# Reading a Protein Interface: A Helical Minibinder on p77

The target is p77.

Target sequence: MTEGQWCITKDNDDWMSAPGFDSKEEAVALAPKLLLLSSSQKFWVGRAVQAASHLGADLVSDALENHASDEGPDGCDGSNLTTEAHAELEALLDAWAKKHDVRPLWFDIEEEEEHVAPALHLFVDDDGNAYAARDLDHAKELWTADTGQPAEEAGDWQSIPDEREITIRDDEGTVTKRAGDWANEAFEPGCIGGDNY

Starting binder sequence: GKRVKLYLTEEEKKEIIEDLYTIYLFLRKISKAKYKEVKEYIQKQILEIYNNLDKLSKFEIIERRDILMKMMRELRKKGFDF

Co-folded model of the target and the binder:
């Protein structure tokens, strides 16, 4: 992860080990594929910002105040630290940290944006195989990649209305659900069944 | 005095290489077109980590390895649809 990269997640409360990209547009485009998102699943992009360093002169002045509060007379000032001395210490600490690469080892996420994965729908090829895809052209691309054949070789396709009940057979029996429910449960674009294999 | 050890030791490199090899073997099980993009991303990242074991900081390499491990775990949840 590098400062300024755009990270992706399917849980806005969990950015741990999130993939990062050089542009927001790339992050948004790739997130559904890389996170294996279902139809219309929410996801977030956010910009990595190196965590703020607390190493500065205020850290020292606060420690002096805390020491006085804990051990000094009531109402005692923590130190005689002047504005000039504070500025000098700040410069020294900054130079020292840069020289030795002393910094927080984590990133914070800023500029979070909520997005929604493309809706998926059900498309059936001439052989009865069901594909979850964004549209018919996408389904044909997935079929072509699976079979190695041009899309026109699959014959006639059907775009299945989301409300239509579709039965798919598996090893344990048959399952009937609305086409939209099949597509939503597919997690990502691709063949979800047909003949049992 | 110079930089404290920000890079992997030889033993730590072996551990990273074993993790990358585990992910590589897992990816070879994946043949379905719907996983093509995530498979290609992980393959590219494996090579980038391996080729930069001496050039990247220990923190950067561990972070990248952990990203790939998380992605492999998510793919394993898909079970038998490879």
């Amino acid at each position: 992860m590098t400062e300024g990269q755009w990270c992706i997640t399917k849980d806005n409360d969990d950015w741990m080990s999130a993939p990062g990209f050089d542009s927001k547009e790339e992050a948004v485009a790739l997130a559904p594929k890389l996170l294996l998102l279902s139809s219309s699943q929410k996801f977030w992009v956010g910009r990595a910002v190196q965590a703020a360093s607390h190493l500065g002169a205020d850290l020292v002045s606060d420690a002096l105040e805390n020491h006085a509060s804990d051990e000094g007379p009531d109402g005692c000032d923590g130190s005689n630290l002047t504005t000039e001395a504070h500025a000098e210490l700040e410069a020294l600490l900054d130079a020292w940290a840069k020289k030795h690469d002393v910094r927080p080892l984590w990133f914070d996420i800023e500029e979070e944006e909520e997005h929604v994965a493309p809706a998926l729908h059900l498309f059936v090829d001439d052989d009865g195989n069901a594909y979850a895809a964004r549209d018919l052209d996408h389904a044909k691309e997935l079929w072509t990649a699976d079979t190695g054949q041009p899309a026109e070789e699959a014959g006639d396709w059907q775009s299945i209305p989301d409300e239509r009940e579709i039965t798919i057979r598996d090893d344990e029996g048959t399952v009937t659900k609305r086409a939209g429910d099949w597509a939503n449960e597919a997690f990502e674009p691709g063949c979800i069944g047909g003949d049992n294999y | 005095g110079k930089r404290v050890k920000l890079y992997l030791t030889e033993e730590e490199k072996k551990e990273i290489i074993e993790d990358l090899y585990t992910i590589y073997l897992f990816l070879r099980k994946i043949s379905k077109a719907k996983y093509k993009e995530v498979k290609e991303y992980i393959q590219k990242q494996i090579l980038e980590i391996y080729n930069n074991l001496d050039k990247l900081s220990k923190f950067e390499i561990i972070e990248r390895r952990d990203i790939l491990m998380k992605m492999m775990r998510e793919l394993r949840k898909k079970g038998f649809d490879f």

Every binding verdict below rests on how the interface looks in a predicted structure; structures and outcomes alike are computed, not measured.

## Helices 2 and 3 at the target's first residues

The first candidate makes two replacements in the starting design, which serves as the first working design: E37G in helix 2 and E63D in helix 3. Its binding outlook is likely negative, and the working design stands. Binder E37 lies against target K33, while the side chain of E63 hydrogen-bonds to the backbone of target M1 and touches that residue. With both changed, the model no longer settles on a reliable placement. Glycine has no side chain to offer K33, and aspartate is shorter than glutamate; either loss may matter, but the pair cannot be separated.

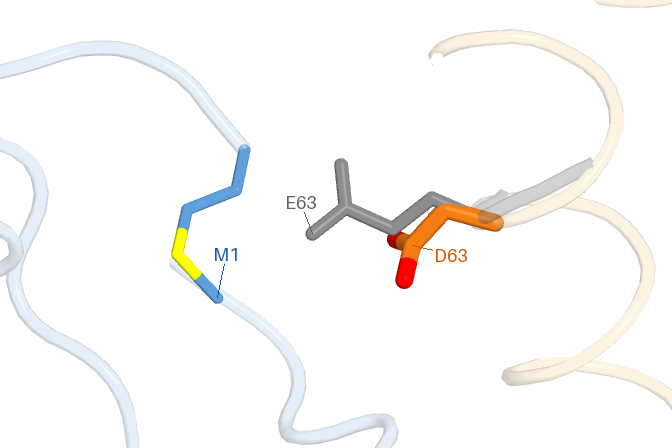
Binder E63D near target M1, with the old side chain in gray, the new one in orange and the target in blue, laid onto the earlier design's pose. These views use one predicted model apiece and draw its polar contacts as dashes; some don't hold up in repeat predictions, and the text doesn't count them.

The next candidate combines L6F in a loop, E37A in helix 2, and E60V and I67A in helix 3. According to the prediction, it binds p77 worse than the working design, which is kept. L6 has no steady contact to lose. E37 touches target K33, E60 hydrogen-bonds to the backbone of M1, and I67 covers S17, A18 and P19. No dependable docked arrangement emerges for the variant. Valine cannot replace the hydrogen bond made by the E60 side chain, a plausible contribution to a loss shared among four replacements.

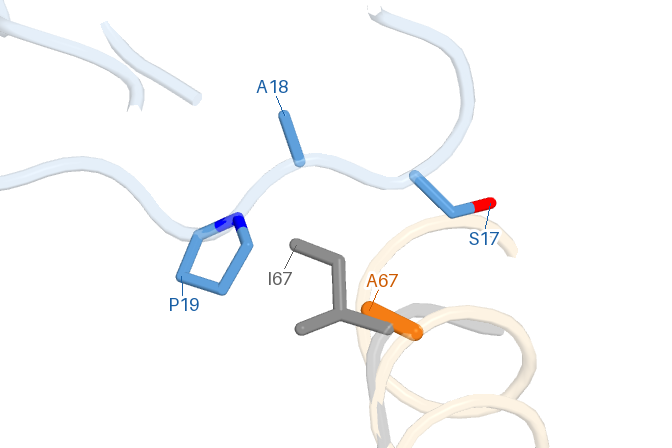
Binder I67A beside target S17, A18 and P19, laid onto the earlier design's pose.

Three helix 3 replacements follow: F59W, I67S and E74D. What they produce, where p77 is concerned, is weaker predicted binding, so the working design is unchanged. F59 rests on target L105, I67 on S17, A18 and P19, and E74 forms a salt bridge with K10. The new placement is too uncertain to say which contacts survive. Serine is smaller and more polar than isoleucine, so it probably suits the apolar part of this patch less well, though the other two edits may share the blame.

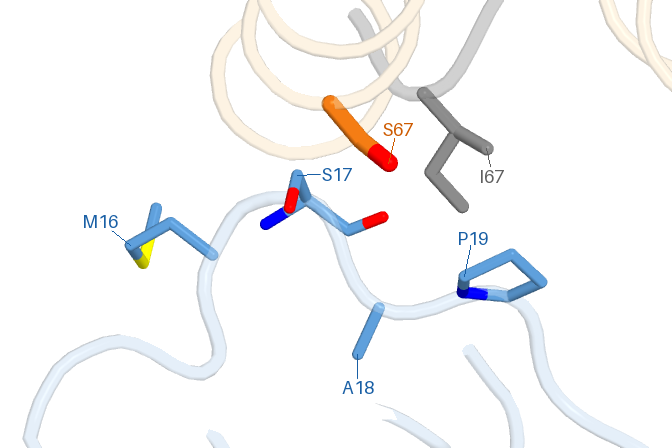
Binder I67S near target M16, S17, A18 and P19.

## From the binder's loop along helix 3

K34S in the loop and E60D in helix 3 come next. This candidate is likely a poorer binder than the working design, by the same kind of prediction, and is set aside. K34 lies over target E188 and P189; E60 reaches the backbone of M1 with a side-chain hydrogen bond. The model gives no trustworthy pose for the altered pair. Serine is short and uncharged, so it probably gives up the reach and the attraction to E188 that lysine can offer. The contribution of E60D remains unknown.

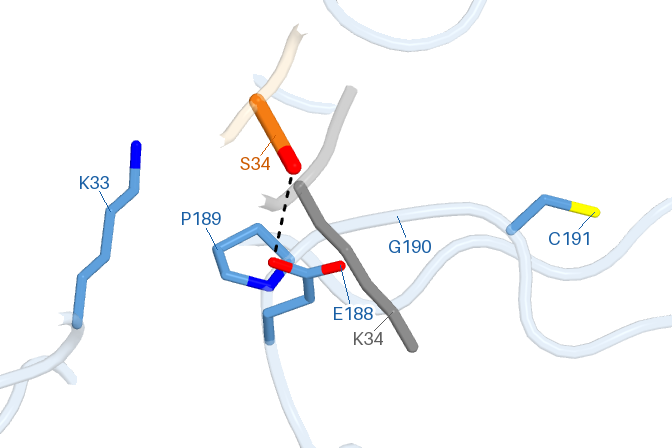
Binder K34S near target K33, E188, P189, G190 and C191.

Another candidate changes three helix 3 positions: F59Y, M71I and L75W. Its predicted binding outlook is strongly positive, far better than before, and it becomes the working design. Y59 keeps the contact with target L105. I71 retains L34 and adds P19, while W75 stays on L36 and gains a side-chain hydrogen bond to the backbone of L34. Elsewhere, E37 shifts from K33 to L30, and K34 now hydrogen-bonds to the backbone of P189. Tryptophan's large aromatic surface and polar NH plausibly suit this site, but the gain belongs to the trio.

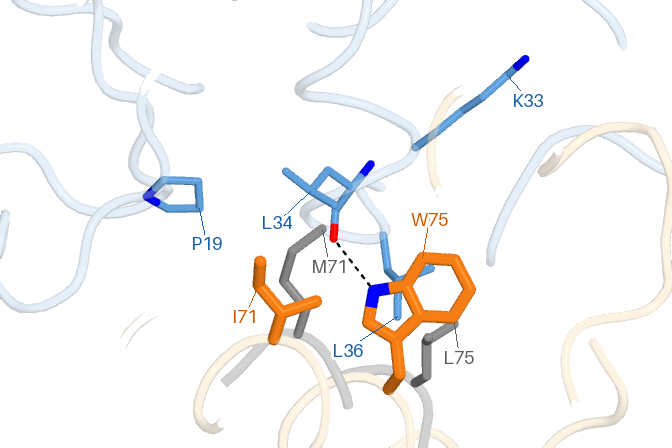
Binder L75W and M71I near target P19, K33, L34 and L36.

Against this new working design, the next candidate carries E37Y in helix 2 with E63F and K70T in helix 3. According to the prediction, it binds p77 far worse and is not carried forward. Before the change, E37 touches target L30, E63 hydrogen-bonds to the backbone of M1, and K70 does the same to M16 while lying against S17. Afterward the binder has no well-defined position. Phenylalanine cannot make E63's side-chain hydrogen bond, one likely cost within a combined failure.

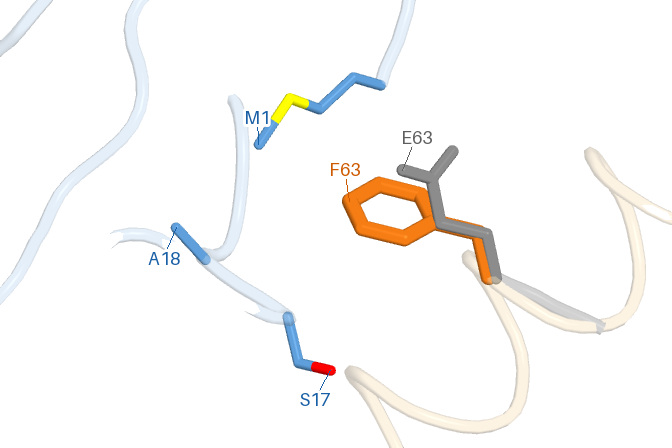
Binder E63F near target M1, S17 and A18, laid onto the earlier design's pose.

## Helix 3 and the two loops

E60Q and D66A, both in helix 3, form the next candidate. What they produce, where the target is concerned, is weaker predicted binding, and the working design remains. E60 has only slight contact with target T2 and R103; Q60 keeps a trace of the latter. Position 66 grazes S17 before and after. Binder F80 also loses its contact with E188. Both replacements remove a negative charge, but these small contact changes do not clearly explain the result.

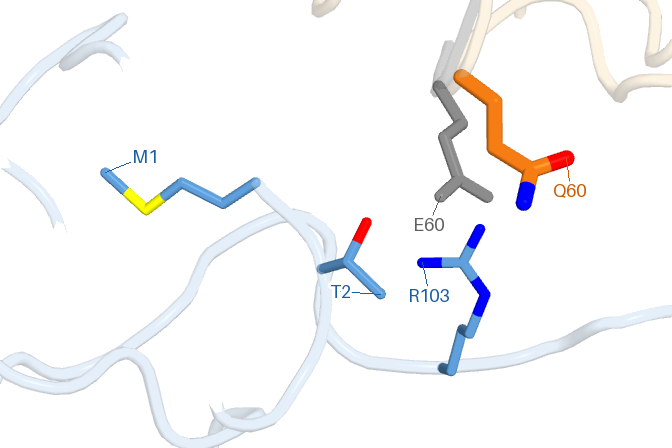
Binder E60Q near target M1, T2 and R103.

K34E in the loop is then paired with E48S in helix 2. The pair is likely a better binder than the working design, as modelled, and replaces it. K34 had paired with target E188, touched L142 and hydrogen-bonded to the backbone of P189. E34 instead forms salt bridges with K33 and R134 and a hydrogen bond with H138, while binder K32 takes up a salt bridge with E188. Negative charge plausibly suits the basic side of this pocket. Position 48 has no steady contact in either design, so its part in the gain is unclear.

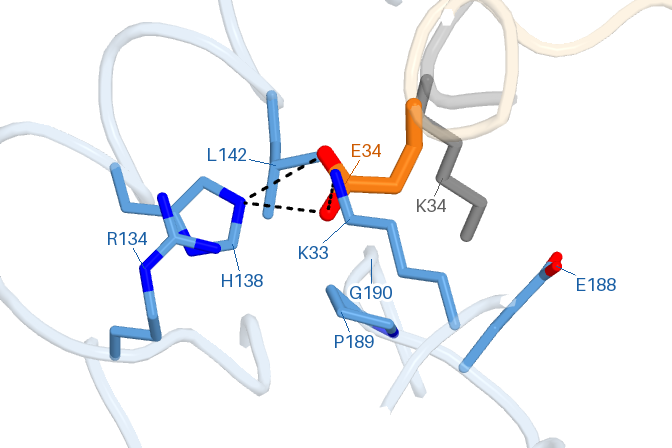
Binder K34E near target K33, R134, H138, L142, E188, P189 and G190.

Two loop replacements follow, Y35M and F80M. Their predicted binding outlook is neutral, about the same as the working design, which is retained. Y35 touches target K33 and E188 and hydrogen-bonds to E188; M35 keeps only K33. F80 lies on F187 and E188, whereas M80 meets F187 and L36. Methionine is also largely apolar, which may be why enough contact persists to offset what is lost.

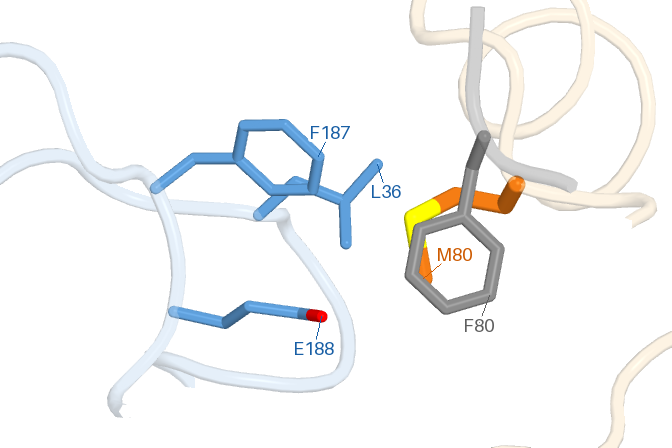
Binder F80M near target L36, F187 and E188.

## Helix 2 over target L30, K33 and L34

The next candidate joins I23V in helix 1, E37D and V38A in helix 2, and I67A in helix 3. According to the prediction, it binds p77 better than the working design and takes its place. D37 gains a salt bridge with target K33 and firmer contact with L30. A38 keeps L34 but gives up K33; A67 keeps A18 and P19 but gives up S17. Position 23 has no steady contact either way. The opposite charges of D37 and K33 offer a reasonable explanation, though the four edits are not tested apart. I67A also appeared in an earlier, weaker combination, so its effect may depend on its surroundings.

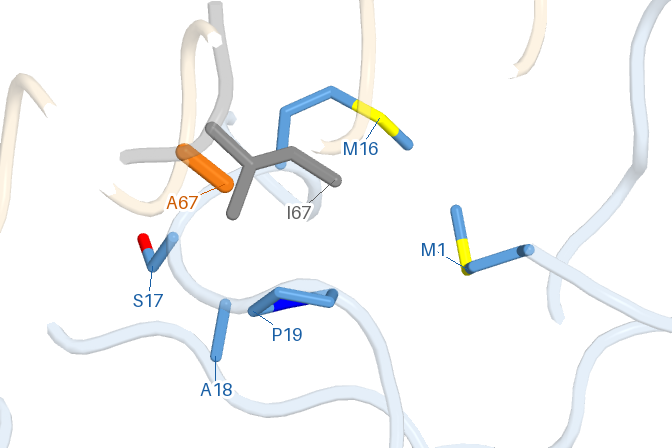
Binder I67A near target M1, M16, S17, A18 and P19.

Helix 2 next receives A38R and Y41A, and helix 3 receives Y59N and E60R. What this set produces is far weaker predicted binding, leaving the working design in place. A38 meets target L34. Y41 spans P19, G20, F21, L30 and L34 and hydrogen-bonds to the backbone of G20; Y59 rests on L105, and E60 grazes M1 and T2. The variant yields no settled pose. Alanine lacks tyrosine's ring and hydroxyl, so losing Y41 is a likely, though not isolated, contributor.

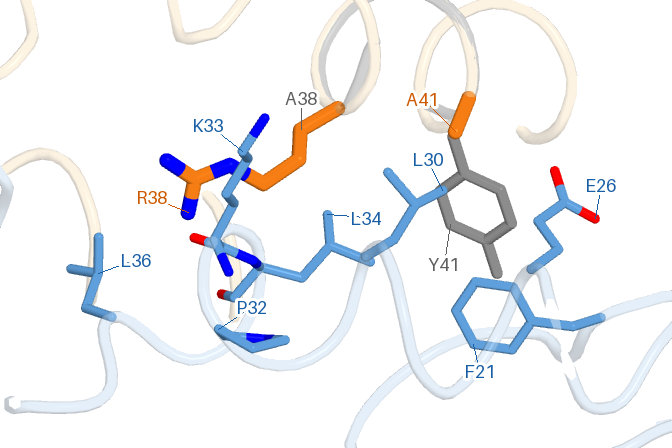
Binder Y41A and A38R near target F21, E26, L30, P32, K33, L34 and L36, laid onto the earlier design's pose.

## The chain start, helix 3 and the M1 end

R3N and L6N near the chain start are combined with N51D in helix 2. The candidate is likely on par with the working design, again by prediction, and is not adopted. Positions 3 and 51 lack steady target contact in both versions. L6 rests on target L105, while N6 merely grazes it. The modelled contacts of D37 with L30 and K33 also vanish, as does the salt bridge between binder K44 and target D22. Those losses would suggest a weaker interface, so the contacts do not explain the unchanged outcome.

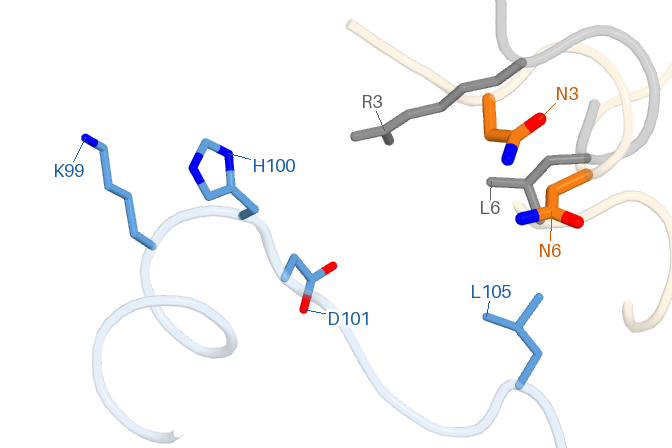
Binder L6N and R3N near target K99, H100, D101 and L105.

Y41V in helix 2 now comes with I71V and E74M in helix 3. Its predicted binding outlook is strongly negative, far below the working design, which stays. Y41 has the broad contacts and backbone hydrogen bond already described; I71 meets target A18 and L34, and E74 only grazes L36. The model cannot place the variant with confidence. Valine is apolar but smaller than tyrosine and has no hydroxyl, which may explain part of the loss. The three edits remain entangled.

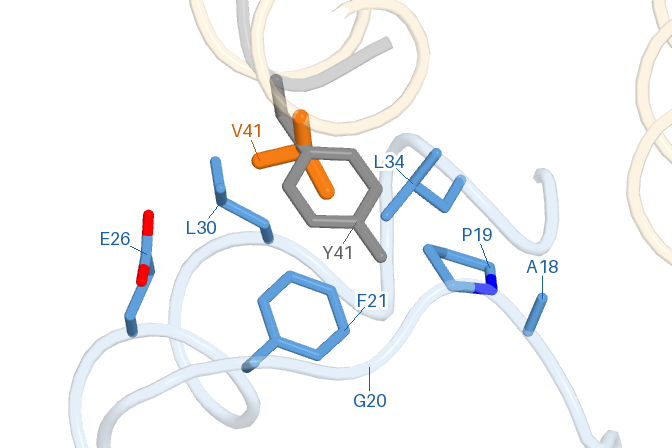
Binder Y41V near target A18, P19, G20, F21, E26, L30 and L34.

A four-part candidate has D37E in helix 2 and R64W, A67Y and W75M in helix 3. According to the prediction, it binds p77 worse than the working design and is not kept. E37 loses the salt bridge with target K33 and most contact with L30. W64 touches A18 and P19 but loses the hydrogen bond to T2. Y67 gains one to the backbone of L34, whereas M75 loses those to the backbones of K33 and L34, keeping only L36. Methionine has no NH like tryptophan's, so the new contacts may not repay the polar ones lost.

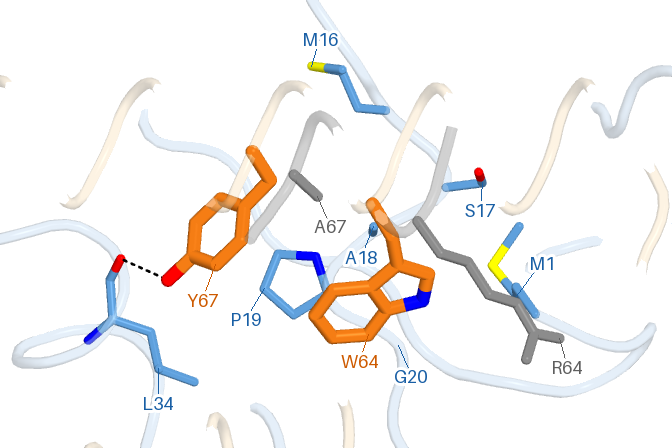
Binder A67Y and R64W near target M1, M16, S17, A18, P19, G20 and L34.

E60W and E63G alter helix 3 together. What they produce, where p77 is concerned, is far weaker predicted binding, so the working design is again retained. E60 only grazes target M1 and T2; E63 hydrogen-bonds to the backbone of M1 and lies against M16. No credible arrangement remains in the model. Glycine has no side chain to make either E63 contact, a likely part of the loss, although E60W could also contribute.

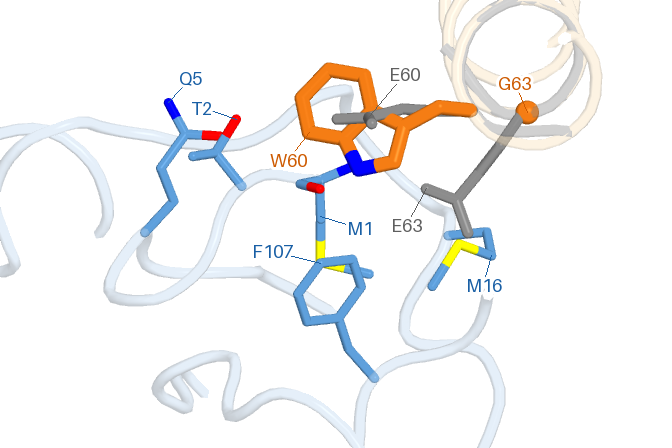
Binder E60W and E63G near target M1, T2, Q5, M16 and F107, laid onto the earlier design's pose.

## The overall best and what p77 favors

The best design overall is the one that introduced I23V, E37D, V38A and I67A, on top of F59Y, M71I, L75W, K34E and E48S. It is predicted to be far better than the start.

Final binder sequence: GKRVKLYLTEEEKKEIIEDLYTVYLFLRKISKAEYKDAKEYIQKQILSIYNNLDKLSKYEIIERRDALMKIMREWRKKGFDF

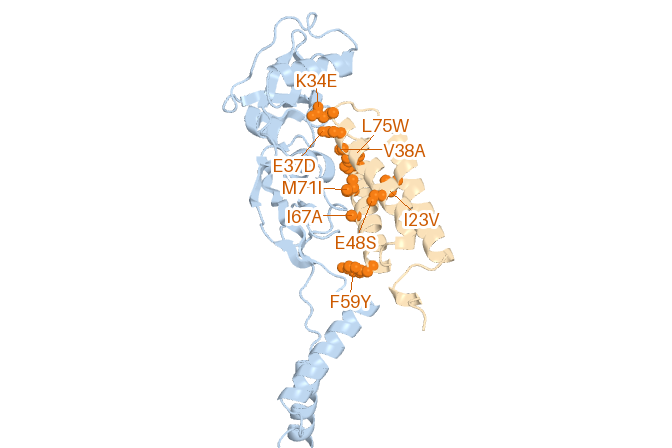
The whole final complex, with the target in pale blue, the binder in pale orange and the side chains that differ from the start as orange spheres.

The predictions favor a binder whose helix 2 keeps tyrosine at 41, in the pocket lined by target P19, G20, F21, L30 and L34; both smaller replacements there belong to badly failing sets. Beside it, a short acid at 37 suits K33, and a small apolar residue at 38 fits against L34.

On helix 3, they favor tyrosine at 59 near L105, isoleucine at 71 against A18 and L34, and tryptophan at 75 near L34 and L36. Alanine at 67 works in the best design but not in every setting. Glutamate at 63 is worth keeping for the backbone of M1, since every set that changes it does worse. The same caution applies to E60, though its contacts are slight and its role is unclear.

In the loop, glutamate at 34 suits K33, R134 and H138, with K32 nearby to meet E188. Positions 35 and 80 appear to tolerate methionine when changed together. What to avoid is cutting back Y41, stripping the side chain from 63, or giving up the acid at 37. Because most edits were tested in groups, these are predicted preferences, not proven rules for single residues.